Side-chain replacements in an antibody Fv against ThiS

The target is the bacterial thiamine biosynthesis protein ThiS.

Target sequence: MEMKVNGSPVTAEDGITVSALLAQQGYPAARIAVEVNGSIVPKAQYDTFALHEADTVEIVCFMGGG

Starting Fv, with VH and VL each numbered sequentially: VH: QVQLQESGAGLVKPSETLSLTCGVAGGSMRFFYSSWIRQPPGKGLEWIGEILNPVDTYYNPSLKSRVTISVDTSKSQFSLKLSSVTAADTAVYYCARNGPEIEGSEAKDYWGQGTLVTVSS VL: DIQMTQSPSILSASVGDRVTITCRASQSISSYLAWYQQKPGKAPTLVIYDASKLQSGVPSRFSGTESGTEFTLTISSLQPDDFATYYCQQQLSEPLTFGQGTKLEIK

Predicted starting complex, target first:
Amino acid sequence: MEMKVNGSPVTAEDGITVSALLAQQGYPAARIAVEVNGSIVPKAQYDTFALHEADTVEIVCFMGGG
Amino acid sequence: QVQLQESGAGLVKPSETLSLTCGVAGGSMRFFYSSWIRQPPGKGLEWIGEILNPVDTYYNPSLKSRVTISVDTSKSQFSLKLSSVTAADTAVYYCARNGPEIEGSEAKDYWGQGTLVTVSS
Amino acid sequence: DIQMTQSPSILSASVGDRVTITCRASQSISSYLAWYQQKPGKAPTLVIYDASKLQSGVPSRFSGTESGTEFTLTISSLQPDDFATYYCQQQLSEPLTFGQGTKLEIK
């Protein structure tokens, strides 16, 4: 299936979780935010939140320790 | 430009709750991590916790049972509550914010000036 | 939790010296490591992010390197403004732990 990640098409297995997508794309565990179809996904849901055809995903990294 | 300012009582009695507010001015970015860090006098930095949105809070396990971080978006504020304080909680408390990385430029890392909170009977 | 072991605790040096400060992570943290400088009575300021990237406005005499789980901050020619306490912080996973600090003092 195909979805948009940061404005670019990404092909993945249907029902891929947010956590699996982050690992596939090489993102860190901390200091990120994920927005799916305009709503922020809580990190507690990353392991169970499933993604599907035509979903729009925005992944953002943050820097610094403060 | 983002500016942060800590406020709250500088003196707290043992067993009571330490309560601080961080006022945030500037910065129209869609996403920020908002955090608290403390430093006992003459000692190192200790990360207390952070919040991205009301449901995404992360606390240092050493403090988790006593700490709450919350956000009030309508007032551009976020806060720290630390319950059941002892003299070991005497420290300078800093609030901080981190925005998204922008290609090829700099980390968006902003700190308040810090405020001393003394726990004394 | 990821522990950050920083050394030395205190470093005495003279203006013009090349100095190095080391942090070791208890497990792999990739390049998710920051270096902070703190002067007395002030908030910490970011020097290096992503292990080796120089923050805007920081003099080029500062640099960061990594090898496995060991991270090094180097000041190539120490200046009076560089006497401060330095902290590393891992940024791979929460809690975002700091090293214990290195106080860089004038000899």
């Amino acid at each position: 299936m195909e979805m948009k990640v940061n404005g670019s098409p990404v092909t993945a297995e249907d029902g891929i979780t947010v956590s699996a997508l982050l690992a596939q794309q090489g993102y860190p565990a901390a200091r990120i935010a994920v927005e799916v179809n305009g709503s922020i996904v809580p990190k507690a849901q990353y392991d169970t939140f499933a993604l599907h055809e035509a979903d729009t995903v925005e992944i953002v990294c943050f820097m610094g320790g403060g | 430009q983002v500016q942060l300012q800590e406020s709250g009582a500088g003196l707290v009695k043992p067993s009571e709750t330490l309560s601080l507010t961080c006022g945030v001015a500037g910065g129209s970015m869609r996403f920020f991590y908002s955090s608290w860090i403390r430093q006992p006098p003459g000692k190192g930095l200790e990360w207390i916790g952070e919040i991205l949105n009301p449901v995404d809070t992360y606390y240092n396990p050493s403090l988790k049972s006593r700490v709450t971080i919350s956000v009030d978006t309508s007032k551009s504020q976020f806060s720290l509550k630390l319950s059941s304080v002892t003299a070991a909680d005497t420290a300078v408390y800093y609030c901080a914010r981190n925005g998204p990385e922008i290609e090829g430029s700099e980390a968006k890392d902003y700190w308040g000036q810090g405020t001393l909170v003394t726990v004394s009977s | 939790d990821i522990q950050m072991t920083q050394s030395p605790s205190i470093l005495s040096a003279s203006v013009g010296d090349r100095v190095t400060i080391t942090c070791r992570a208890s497990q792999s943290i990739s390049s998710y490591l920051a270096w902070y400088q703190q002067k007395p009575g002030k908030a910490p300021t970011l020097v290096i992010y992503d292990a080796s990237k120089l923050q805007s406005g920081v003099p080029s005499r500062f640099s960061g390197t990594e090898s496995g789980t060991e991270f090094t901050l180097t000041i190539s020619s120490l200046q009076p403004d560089d006497f401060a306490t330095y902290y590393c912080q891992q940024q791979l996973s929460e809690p975002l732990t700091f090293g214990q600090g290195t106080k860089l003092e004038i000899k």

All structures and outcomes here are computed predictions, with no affinity measurements behind them.

Round 1. VL Q91→L ranks higher than the starting design and becomes the incumbent. In CDR-L3, glutamine hydrogen-bonds to the backbone of target G64, whereas leucine gives up that bond and lies against both G64 and G65. A nonpolar surface may suit this glycine tail better than one polar link.

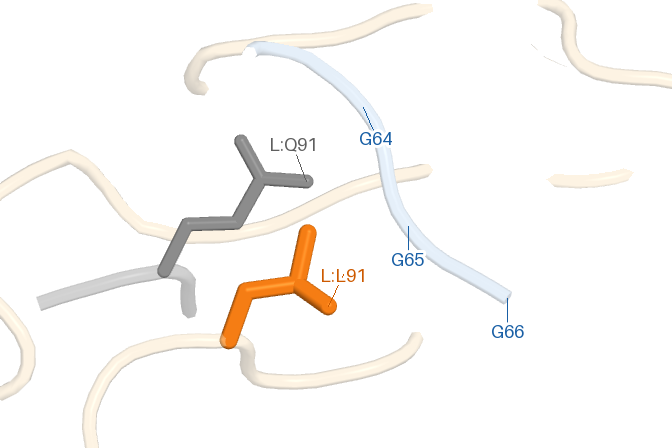
VL Q91→L beside target G64, G65 and G66, with the old side chain gray, the new one orange and target residues blue. Dashes in these pictures mark polar contacts in a single prediction; some don't hold up in repeat predictions, and the text doesn't count them.

Round 2. VL L92→Y, also in CDR-L3, ranks about level with the incumbent and is not kept. Leucine only grazes target A30, while tyrosine rests on P28 and makes main-chain hydrogen bonds with A29 and A30. Losses elsewhere, including the salt bridge from VH R30 to target E35, may offset these gains.

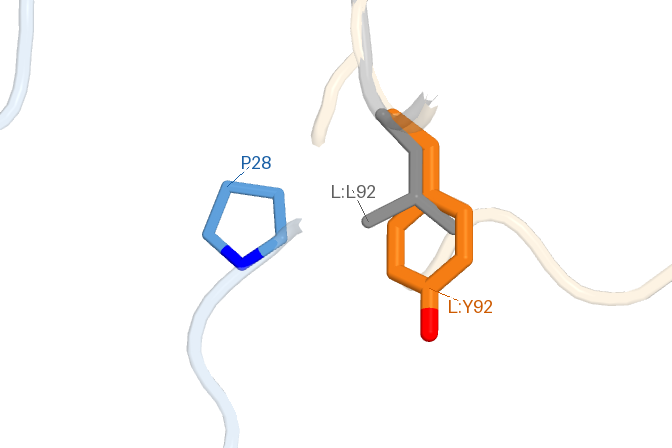
VL L92→Y near target P28, with the old binder laid onto the new pose.

Round 3. Together, VH L52→G and VH R97→E are far inferior by the score. In the incumbent, the CDR-H2 leucine meets target A33, and the CDR-H3 arginine just reaches target G65. The variant has no reliable pose, so contacts cannot tell whether the lost side chain, the reversed charge or both are responsible.

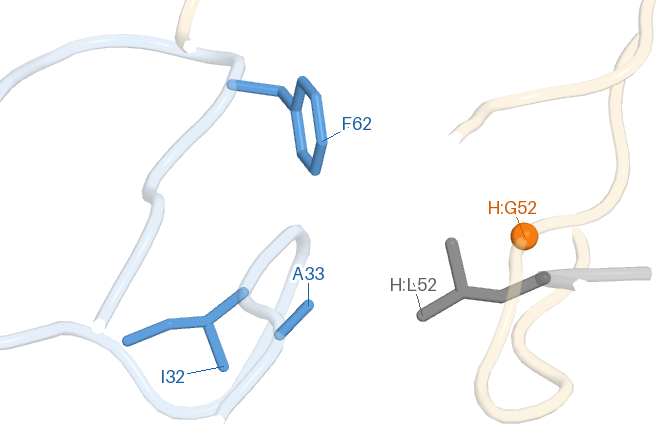
VH L52→G near target I32, A33 and F62.

Round 4. Pairing VH Y33→L with VH D109→A is predicted to diminish binding. In CDR-H1, leucine still touches target R31 and F62 but lacks tyrosine's hydrogen bonds to K43 and the I32 backbone. In CDR-H3, alanine contacts target G64, where aspartate only skimmed G65 and G66. Losing the aromatic ring may matter, but the two effects cannot be separated.

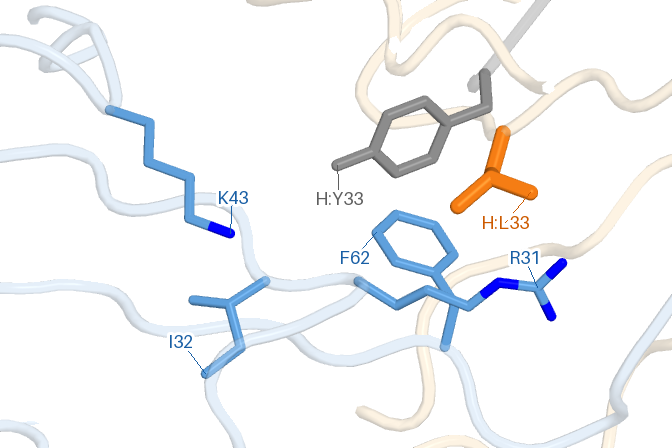
VH Y33→L among target R31, I32, K43 and F62.

Round 5. With VH R30→Y, the design ranks far lower. This CDR-H1 arginine forms a salt bridge with target E35, which neutral tyrosine cannot do, and the variant cannot be placed with confidence. Since the bridge also vanishes in round 2 at no net cost, a poorly accommodated ring may contribute.

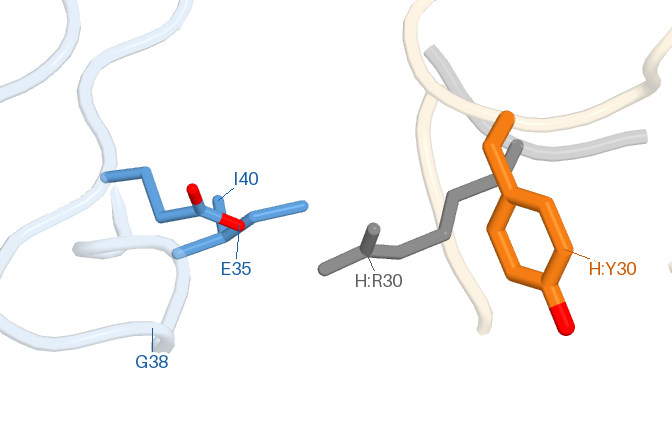
VH R30→Y near target E35, G38 and I40, with the variant laid onto the earlier pose.

Round 6. The combination of VH P54→D and VH E101→L is superior by the score, and both replacements are carried forward. In CDR-H2, aspartate loses proline's contact with target I40, which VH N53 now touches. In CDR-H3, leucine preserves the main-chain hydrogen bond to target C61 and the contact with M63, and adds F62. These hydrophobic neighbors plausibly prefer leucine to glutamate, although neither replacement is tested alone.

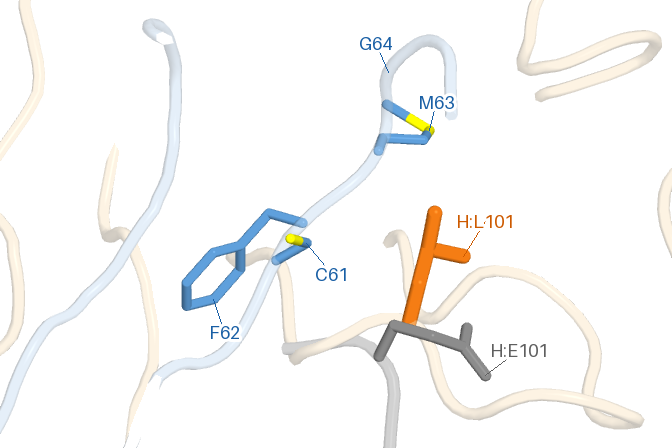
VH E101→L alongside target C61, F62, M63 and G64.

Round 7. VH N98→E is predicted to boost binding and joins the incumbent. The CDR-H3 asparagine offers target R31 a hydrogen bond. Glutamate forms a salt bridge instead, lies against target F62 and M63, and hydrogen-bonds to the M63 backbone. Its complementary charge and longer reach probably explain the gain.

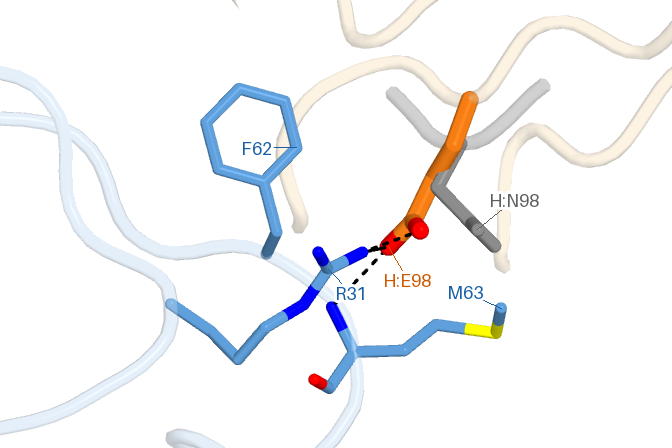
VH N98→E with target R31, F62 and M63.

Round 8. VH N53→V with VH D56→I ranks far below the incumbent. Before this CDR-H2 change, asparagine touches target I40, while aspartate sits against P42 and K43 and hydrogen-bonds to the K43 backbone. Nonpolar side chains cannot supply such a bond, but without a trustworthy pose the cause remains uncertain.

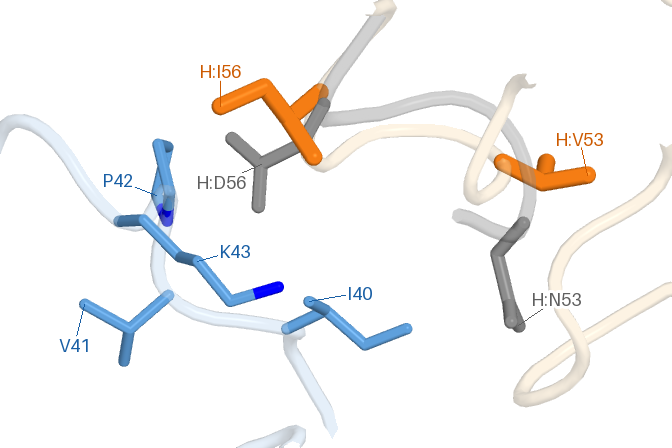
VH D56→I and VH N53→V near target I40, V41, P42 and K43, with the variant laid onto the earlier pose.

Round 9. Combining VH D56→E and VL L92→D gives a design that is inferior by the score. Glutamate retains the contacts with target P42 and K43 and adds a hydrogen bond to the A44 backbone. VL position 92 only brushes target A30, before and after. These contacts do not explain the decline.

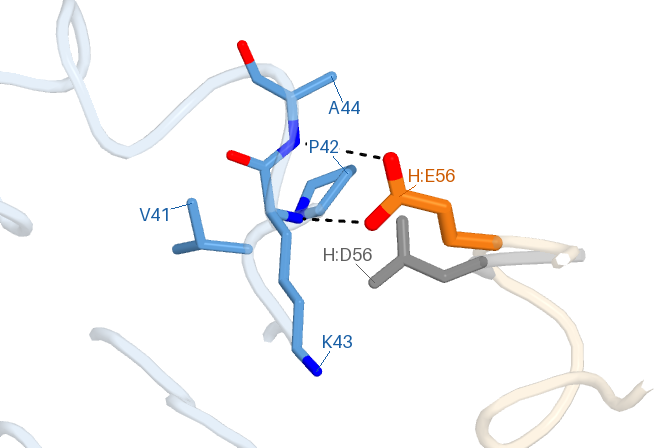
VH D56→E beside target V41, P42, K43 and A44.

Round 10. VL Y32→S leaves the ranking essentially unchanged, so the incumbent stays. The CDR-L1 tyrosine spans target A30, R31, G64 and G65. Serine reaches only G64, but hydrogen-bonds to its backbone. Either that bond compensates or the ring contributes little.

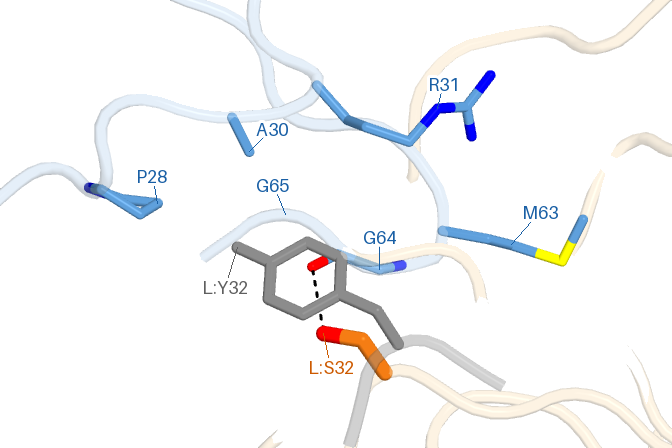
VL Y32→S with target P28, A30, R31, M63, G64 and G65.

Round 11. VH E98→N plus VH P100→R, both in CDR-H3, is predicted to diminish binding greatly. Asparagine forfeits the salt bridge to target R31 and touches G65 instead. Where proline fits against target V60 and F62, arginine makes only glancing contact. The pose shifts, and VH L101 loses its hold on target C61 through M63. Removing an acid and placing a charge by a hydrophobic patch may both hurt.

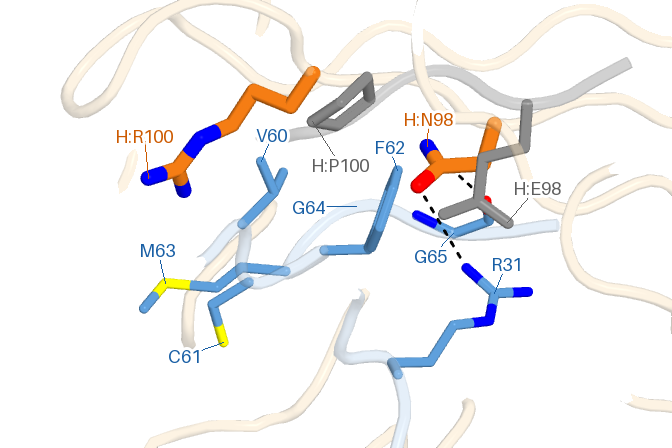
VH E98→N and VH P100→R near target R31 and V60 through G65.

Round 12. VH Y33→W roughly ties with the incumbent, which keeps its tyrosine. Tryptophan likewise rests against target R31 and F62, but lacks the hydrogen bond to K43. Read alongside round 4, this suggests that a broad ring matters more here than a hydroxyl.

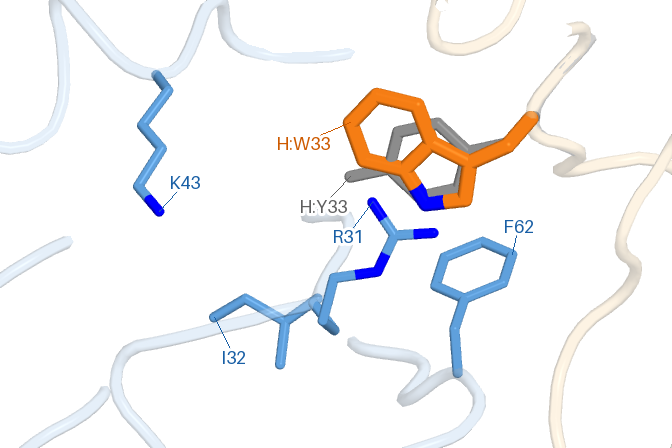
VH Y33→W among target R31, I32, K43 and F62.

Round 13. A design bearing VH P100→M and VH A107→W in CDR-H3 ranks lower. Methionine fails to keep proline's contacts with target V60 and F62, while tryptophan meets M63 as alanine did. The pose moves, and VH L101 loses its main-chain bond to target C61. Added bulk or the loss of proline's rigidity could be displacing the loop.

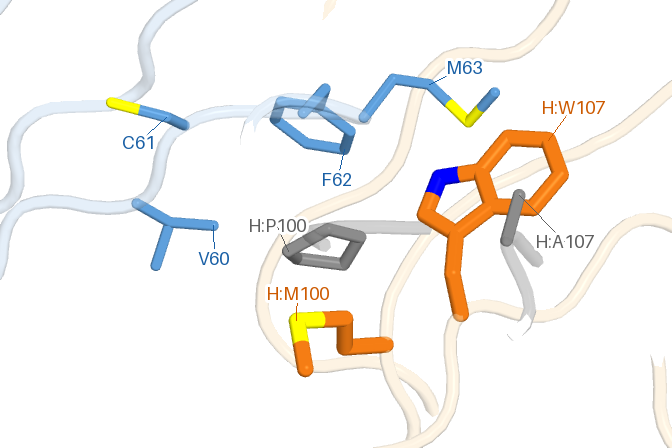
VH A107→W and VH P100→M beside target V60, C61, F62 and M63.

Round 14. VH D56→S together with VH E98→N is far inferior by the score. Serine keeps the hydrogen bond to the target K43 backbone but no longer lies against P42 or K43. In a shifted pose, asparagine reduces the salt bridge with target R31 to a hydrogen bond and trades F62 and M63 for G64 and G65. Undoing round 7 probably accounts for part of the drop, and the smaller serine may add to it.

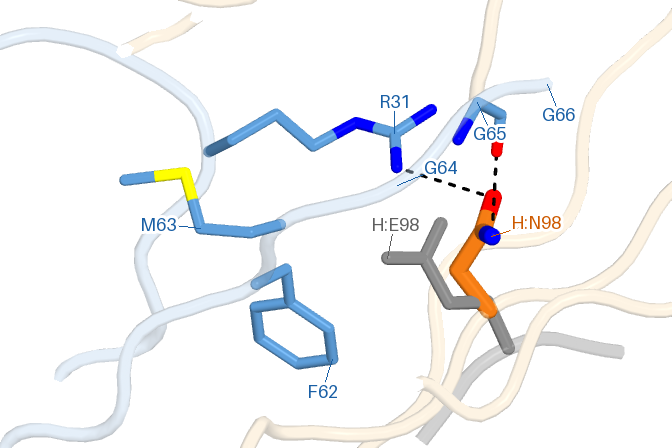
VH E98→N with target R31 and F62 through G66.

Round 15. VH E50→W ranks much lower than the incumbent. This CDR-H2 glutamate forms a salt bridge with target R31, whereas tryptophan merely leans on it, and VH Y33 loses its own contact with that arginine. Lost charge pairing is a likely cause, perhaps compounded by crowding.

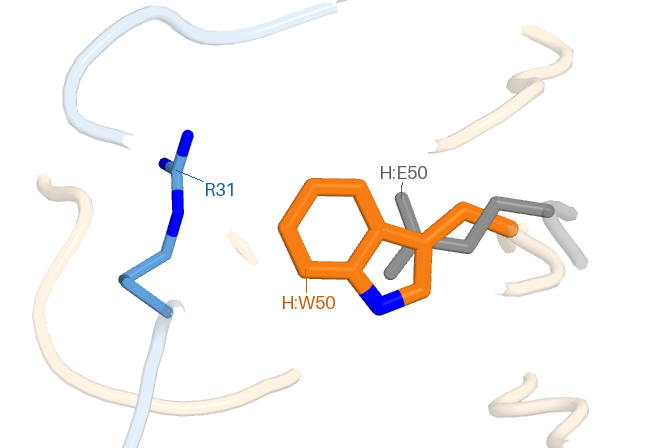
VH E50→W beside target R31.

The best design is the incumbent from round 7, carrying VL Q91→L, VH P54→D, VH N98→E and VH E101→L. It ranks far higher than the start, and its interface is predicted with confidence.

Final sequences: VH: QVQLQESGAGLVKPSETLSLTCGVAGGSMRFFYSSWIRQPPGKGLEWIGEILNDVDTYYNPSLKSRVTISVDTSKSQFSLKLSSVTAADTAVYYCAREGPLIEGSEAKDYWGQGTLVTVSS VL: DIQMTQSPSILSASVGDRVTITCRASQSISSYLAWYQQKPGKAPTLVIYDASKLQSGVPSRFSGTESGTEFTLTISSLQPDDFATYYCQQLLSEPLTFGQGTKLEIK

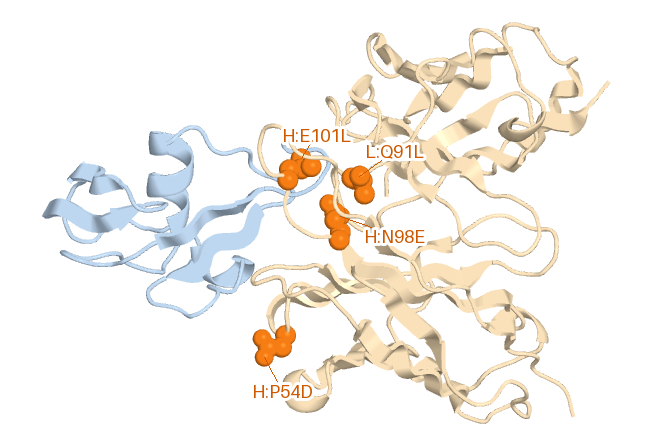
The final complex, with ThiS pale blue, the Fv pale orange and side chains that differ from the start as orange spheres.

The predictions favor a binder that meets target R31 with acidic side chains at VH 50 and VH 98, each supported by a single replacement. Along target V60 through M63, they favor nonpolar partners: leucine at VL 91 and, on evidence from paired replacements, proline at VH 100, leucine at VH 101 and a small alanine at VH 107. The main-chain bond from VH 101 to target C61 appears worth preserving, as does an aromatic ring at VH 33 against target R31 and F62.

Around this core, the favored design keeps VH R30 opposite target E35, VH L52 against target A33 and F62, and VH D56 beside target P42 and K43. Serine at VL 32 and tyrosine at VL 92 are tolerated without gain. The predictions argue against trading salt-bridging residues for bulky rings and, less directly, against enlarging VH 100, stripping the side chain from VH 52 or making VH 53 and VH 56 nonpolar together.